A nanobody against the S1 domain of polyribonucleotide nucleotidyltransferase

The starting design was a nanobody of 124 residues that could not be placed with confidence on its target, the S1 motif domain of polyribonucleotide nucleotidyltransferase from Clostridium beijerinckii. Every structure and every effect on binding described here was computed, not measured.

The target sequence: GEVYLGKVTKITTFGAFVEILPSKEGLVHISKLAKERVNKVEDVVSIGDEILVKVTEIDNQGRINLSRK

The starting nanobody: QVQLQESGGGLVQAGGSLRLSCTTSGFTDRNSIISWFRQAPGEEREFVGAIDVLTGRTDYADSVKGRFTISRDNAKNTFYLQMNSLKTEDTAVYYCAKSAESSDGSDDDDVDYWGQGTQVTVSS

Predicted complex (target, then binder):
Amino acid sequence: GEVYLGKVTKITTFGAFVEILPSKEGLVHISKLAKERVNKVEDVVSIGDEILVKVTEIDNQGRINLSRK
Amino acid sequence: QVQLQESGGGLVQAGGSLRLSCTTSGFTDRNSIISWFRQAPGEEREFVGAIDVLTGRTDYADSVKGRFTISRDNAKNTFYLQMNSLKTEDTAVYYCAKSAESSDGSDDDDVDYWGQGTQVTVSS
């Protein structure tokens, strides 16, 4: 549940990758980018943006899920 | 326990259409990405397209965009790759794959489970 100021590194159809620490990156799923429905990821974030994100899950392969909500 | 099985491959002439199926079992997680990859002999495996199971959103490699469509049936245990306007360069073994939602589905290093593959051969 920790909150980080992360930097958006990649935009995909399904969400945005965000670097939260050096060499640590997670995905903000499109459903977690805003309270309301988001039509396109690039409508709400751009590569290089600094956004506050919360760690919601780390899977058994170390992949990090993030949320902006 | 998760198993993916492709079917529907075969020989088709250029300009033709073919529909591949990916039947899943042991798979109940709605927080998944189902992807299609392909590999021609001597080539690296190439992303074709993906569907986000939760939202139904799809994404495609530029090489197939506008020609290929991913969908699923209402029972949610079978995913389809509809291939139209096929070209000889589409000849490959096609694989379906499952990744966690924490992946964008385009990186084969993030795949949790692979199918066995089905051969598609496009003749001129």
């Amino acid at each position: 549940g920790e909150v980080y100021l992360g930097k958006v590194t990649k935009i995909t159809t399904f969400g945005a990758f965000v670097e939260i620490l050096p060499s640590k990156e997670g995905l903000v799923h499109i459903s977690k980018l805003a309270k309301e429905r988001v039509n396109k990821v690039e409508d709400v974030v751009s590569i290089g943006d600094e956004i506050l994100v919360k760690v919601t899950e780390i899977d058994n392969q170390g992949r990090i899920n993030l949320s902006r909500k | 326990q998760v198993q993916l099985q492709e079917s529907g491959g075969g020989l088709v002439q250029a300009g033709g259409s073919l529909r591949l199926s990916c039947t899943t079992s042991g798979f109940t997680d709605r927080n998944s990405i189902i992807s299609w990859f392909r590999q021609a002999p001597g080539e690296e495996r190439e992303f074709v397209g993906a569907i986000d199971v939760l939202t139904g959103r799809t994404d495609y490699a530029d090489s197939v965009k506008g020609r290929f469509t991913i969908s699923r049936d209402n029972a949610k245990n079978t995913f389809y790759l509809q291939m139209n306007s096929l070209k000889t360069e589409d000849t490959a073994v096609y694989y379906c794959a499952k990744s966690a939602e924490s992946s964008d589905g385009s990186d084969d290093d993030d795949v949790d489970y692979w199918g066995q593959g089905t051969q598609v051969t496009v003749s001129s």

Each step put mutations into the best design so far, which we will call the template. Mutated residues always belong to the binder, and target residues are identified as such. Numbering runs sequentially along each chain, not by an antibody scheme.

Step 1. Arg57 to Ser in CDR2 came with Ala100 to Pro and Glu101 to Tyr in CDR3, all at positions without known contacts. The trio was worth a look, because it impaired predicted binding. The variant had no reliable pose either, so the cause stayed open.

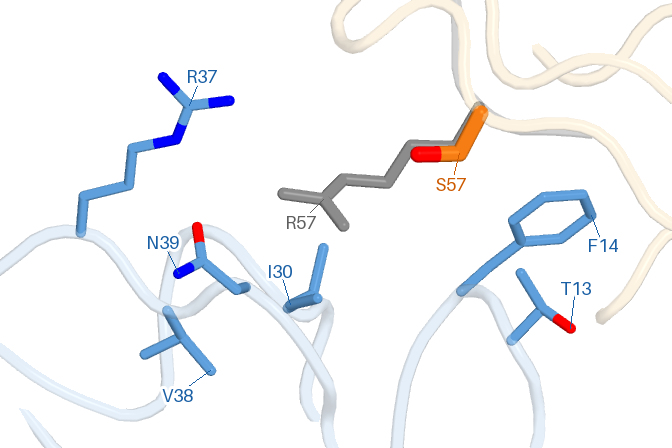
Arg57 to Ser, with the old side chain gray, the new one orange, and target residues including Phe14, Ile30 and Arg37 blue. These views use one predicted model apiece and draw its polar contacts as dashes; some don't hold up in repeat predictions, and the text doesn't count them.

Step 2. Arg57 to Ser was now joined by Arg30 to Ser in CDR1 and Asp110 to Glu in CDR3. This variant was likely to bind about as well as the template, which was kept. Its placement was uncertain, but the two arginines did not appear essential.

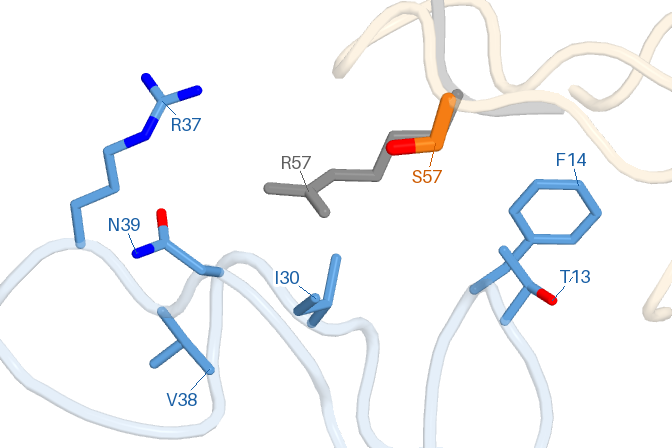
Arg57 to Ser, shown with target Phe14, Ile30 and Arg37.

Step 3. The binder was changed by Asp52 to Val and Asp59 to Trp in CDR2, and Asp104 to Leu in CDR3. What followed for predicted binding was impairment. Three acidic side chains had become hydrophobic at once, and without a dependable pose none could be singled out.

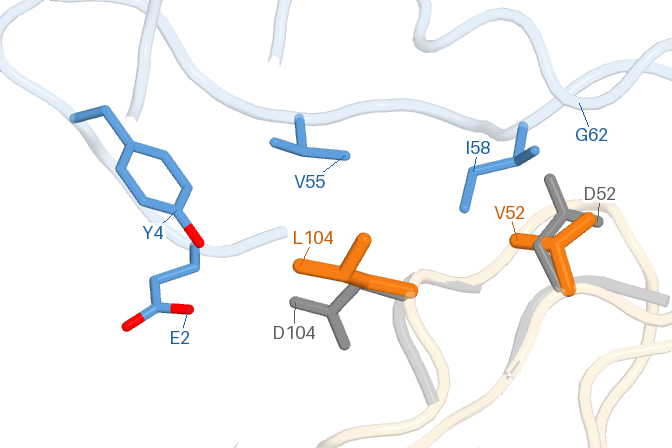
Asp104 to Leu and Asp52 to Val, with the old binder laid onto the new pose, shown with target Tyr4, Val55 and Ile58.

Step 4. Arg57 to Ser and Glu101 to Tyr were combined with Asp108 to Val in CDR3. The set deserved attention, because it weakened modelled binding. It shared two mutations with step 1, but no trustworthy contacts showed whether they were responsible.

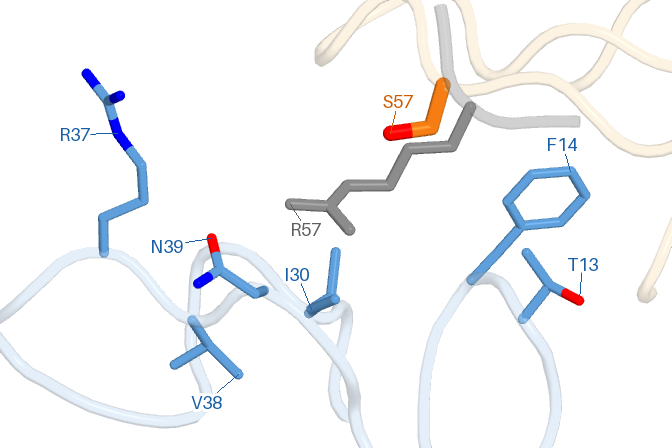
Arg57 to Ser, drawn with target Phe14, Ile30, Val38 and Asn39.

Step 5. Next came Asp52 to Leu, Thr58 to Asn and Glu101 to Gly, spanning CDR2 and CDR3. The variant was expected to bind less avidly than the template. Glycine may have loosened CDR3, or a lost carboxylate may have mattered, but the pose was too uncertain to tell.

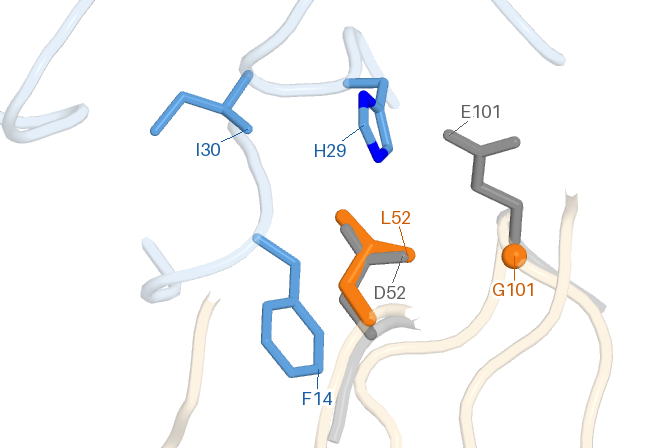
Asp52 to Leu and Glu101 to Gly, with target Phe14, His29 and Ile30.

Step 6. Two aromatic rings entered through Asp52 to Tyr and Asp104 to Trp. The computed consequence was weaker binding, again without a settled pose. As in step 3, both aspartates had gone, suggesting that at least one position preferred a small acidic residue.

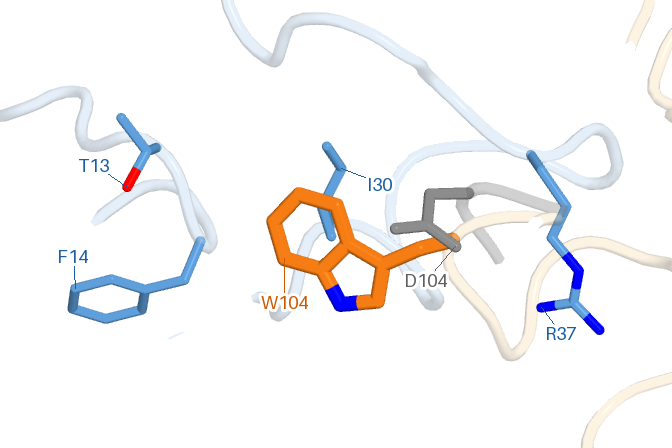
Asp104 to Trp, with the old binder laid onto the new pose, shown with target Thr13, Phe14, Ile30 and Arg37.

Step 7. Arg57 to His, Asp59 to Gln and Asp104 to Phe replaced three charged residues. They merited a look, because they lowered predicted affinity. No contacts could be assigned, though replacing Asp104 had once more accompanied a loss.

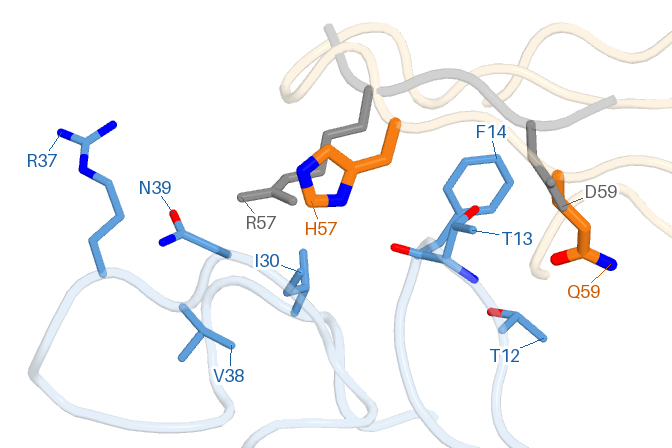
Arg57 to His and Asp59 to Gln, with target Thr13, Phe14, Ile30 and Arg37.

Step 8. Leu54 to Arg added a positive charge to CDR2, and Ser106 to Tyr added a ring to CDR3. The variant was predicted to bind much as the template did, and was set aside. Neither larger side chain seemed to anchor the binder, which remained unplaced.

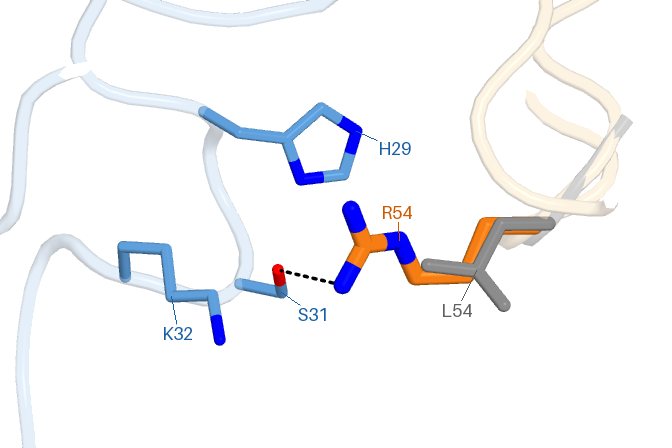
Leu54 to Arg, with target His29, Ser31 and Lys32.

Step 9. The binder received Arg57 to Tyr, Asp59 to His and Glu101 to His. What followed was a decline in modelled binding. Rings had replaced three charges, but there was no credible interface to explain the loss.

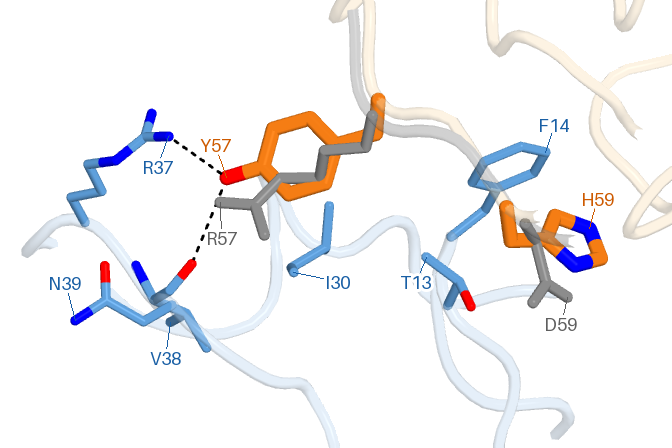
Arg57 to Tyr and Asp59 to His, with target Thr13, Phe14, Ile30 and Arg37.

Step 10. Thr58 to Pro, Asp59 to Leu and Ala100 to Gln went in together. They were worth noting, because they did not move predicted binding, and the template stayed. The pose was still unresolved, but Asp59 could apparently be replaced without a net cost.

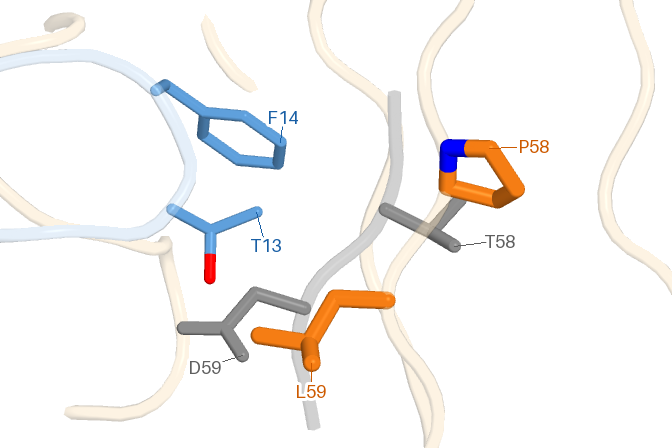
Asp59 to Leu and Thr58 to Pro, with target Thr13 and Phe14.

Step 11. The variant with Leu54 to Lys, Glu101 to Tyr and Gly105 to Ala was expected to bind about as avidly as the template, and was not kept. In this company, tyrosine at 101 was not enough to define a pose.

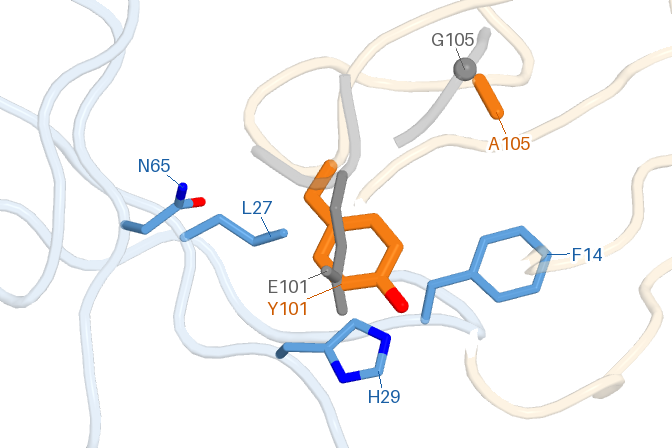
Glu101 to Tyr and Gly105 to Ala, with target Phe14, Leu27, His29 and Asn65.

Step 12. The template, still the starting design with no assignable contacts, was changed by Glu101 to Tyr and Ser102 to Tyr. What followed for predicted binding was enhancement, and this variant became the template. It now had a defined pose. Tyr101 lay against target His29, hydrogen-bonded to it, and made a backbone hydrogen bond with target Asn65. Tyr102 hydrogen-bonded to target Glu57 and rested on target Asp59, Arg63, Ile64 and Asn65. Tyrosine probably suited these polar strands because it offers both a broad ring and a hydroxyl. Since Tyr101 had appeared before without a gain, Tyr102 may have been decisive, but it was never tried alone.

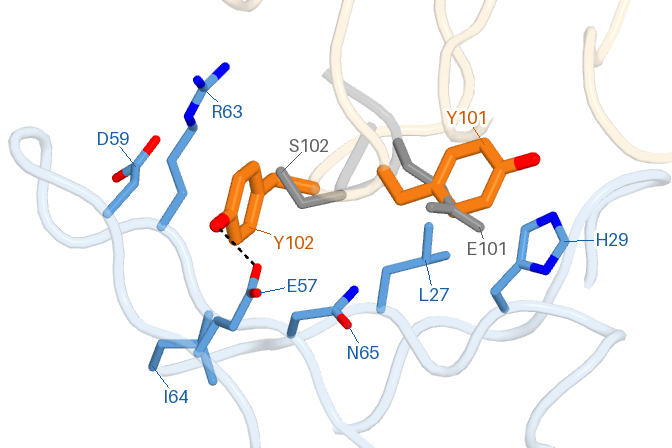
Ser102 to Tyr and Glu101 to Tyr, with target His29, Glu57, Asp59, Arg63 and Asn65.

Step 13. Tyr101 to Arg and Tyr102 to Lys replaced the rings lying on target His29 and around target Arg63. With them, Asp104 to Met replaced a residue that formed a salt bridge with target Lys10 and touched target Thr12. The combination was worth a look, because it severely impaired predicted binding, so the template stood. The defined pose vanished. Losing both rings and the salt bridge probably removed its anchors, and the new positive charges may have been unwelcome near target Arg63.

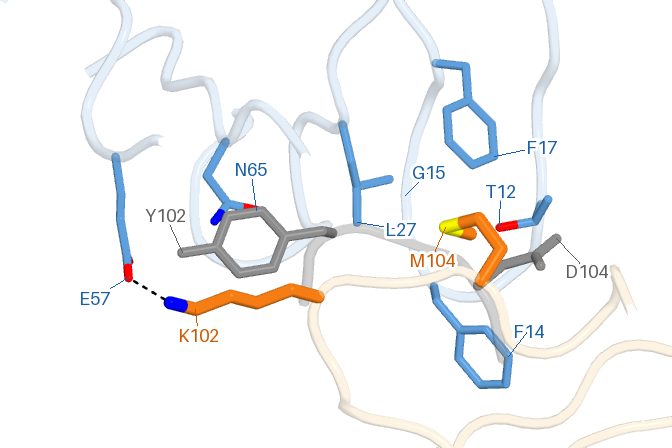
Tyr102 to Lys and Asp104 to Met, with target Phe17, Leu27, Glu57 and Asn65.

Step 14. The mutations were Arg30 to Ser, Arg57 to Leu and Asp108 to Ala. Arg30 and Asp108 had no lasting contacts. Arg57 leaned on target Phe14 and Ile30 and hydrogen-bonded to the backbone of target Val38 and Asn39, while sitting near the like charge of target Arg37. The variant was predicted to bind more avidly than the template, and replaced it. Leu57 gave up the hydrogen bonds but kept the packing, and binder Asp59 now also reached target Phe14. Ser30 and Ala108 found no steady partners. Leucine plausibly fitted this hydrophobic patch without charge repulsion. Serine, histidine and tyrosine had also removed the charge, with no gain, but they differed in shape and polarity and came with other mutations on an unplaced binder.

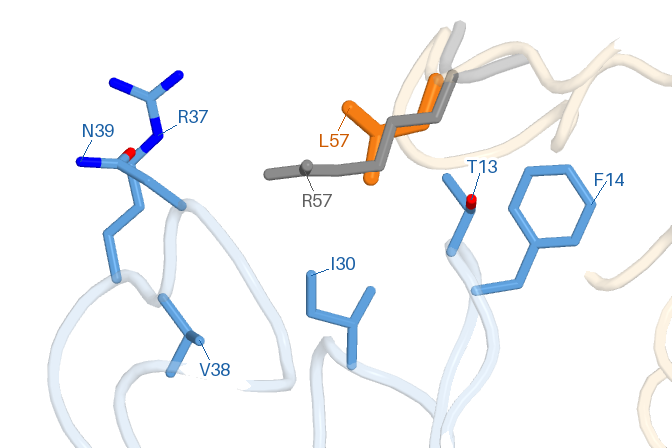
Arg57 to Leu, with target Phe14, Ile30, Arg37, Val38 and Asn39.

Step 15. The binder was changed by Ser32 to Tyr, Ala100 to Pro and Gly105 to Ala, at positions that had no persistent contact with the target. What followed was a large enhancement of predicted binding, and all three were carried forward. Pro100 met target Arg63 and Ala105 met target Phe14, while Tyr32 made no stable contact. Tyr101 traded its hydrogen bond to target His29 and its backbone bond with target Asn65 for packing and a new hydrogen bond on that asparagine. Tyr102 left target Ile64 and gained a hydrogen bond to target Asp59. Proline and alanine may have stiffened CDR3 while adding contact surface. Neither had brought a gain in its earlier combination, in steps 1 and 11, so any benefit probably depended on context, such as an already anchored loop.

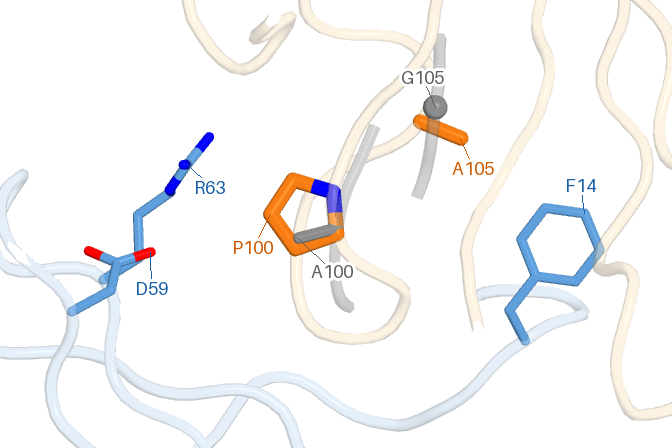
Ala100 to Pro and Gly105 to Ala, with target Phe14, Asp59 and Arg63.

Step 16. Leu54 to Lys came with Ser103 to Ala and Asp110 to Glu. Leu54 only grazed target His29 and Ser31, Ser103 brushed target Phe17, Leu27 and Arg63, and Asp110 had a backbone hydrogen bond with that arginine. The set was of interest because it left predicted binding about the same, and the template was retained. Lys54 skimmed only target Ser31, while Ala103 and Glu110 kept their predecessors' contacts. Such marginal or backbone contacts probably asked little of the side chains.

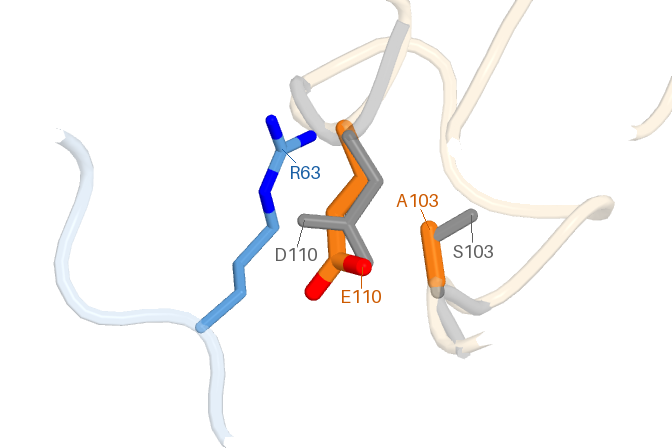
Ser103 to Ala and Asp110 to Glu, with target Arg63.

The best design came from step 15 and carried Arg30 to Ser, Ser32 to Tyr, Arg57 to Leu, Ala100 to Pro, Glu101 to Tyr, Ser102 to Tyr, Gly105 to Ala and Asp108 to Ala. It was predicted to bind far better than the start, with moderate confidence in its interface.

Its sequence: QVQLQESGGGLVQAGGSLRLSCTTSGFTDSNYIISWFRQAPGEEREFVGAIDVLTGLTDYADSVKGRFTISRDNAKNTFYLQMNSLKTEDTAVYYCAKSPYYSDASDADDVDYWGQGTQVTVSS

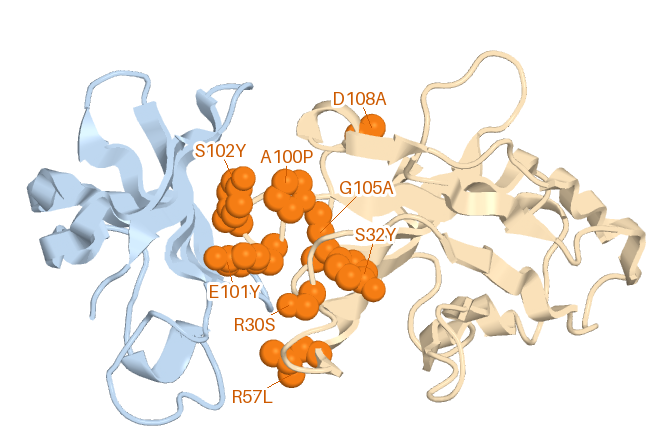
The whole final complex, with the target pale blue, the binder pale orange and the side chains that differ from the start as orange spheres.

The predictions favored a CDR3 with two tyrosines on the target's strands: Tyr101 against target His29 and Asn65, and Tyr102 across target Leu27, Glu57, Asp59, Arg63 and Asn65. Compact residues flanked them, with Pro100 on target Arg63 and Ala105 on target Phe14. Acidic side chains met the target's positive charges, Asp104 pairing with target Lys10, and Asp112 pairing with target Arg63 while hydrogen-bonding to target Gln61.

They also favored enclosing target Phe14 with binder Ile33, Ala50, Asp52, Leu57 and Asp59. Position 57 appeared best as an uncharged, aliphatic residue, while Asp52 supplied a hydrogen bond to target His29. Positions 54, 103 and 110 seemed tolerant of the replacements tried.

The predictions argued against exchanging the tyrosine pair for basic residues, and against hydrophobic or aromatic replacements for Asp52 or Asp104, which accompanied a loss every time. Because mutations always came in groups, each of these single-position preferences remained an inference.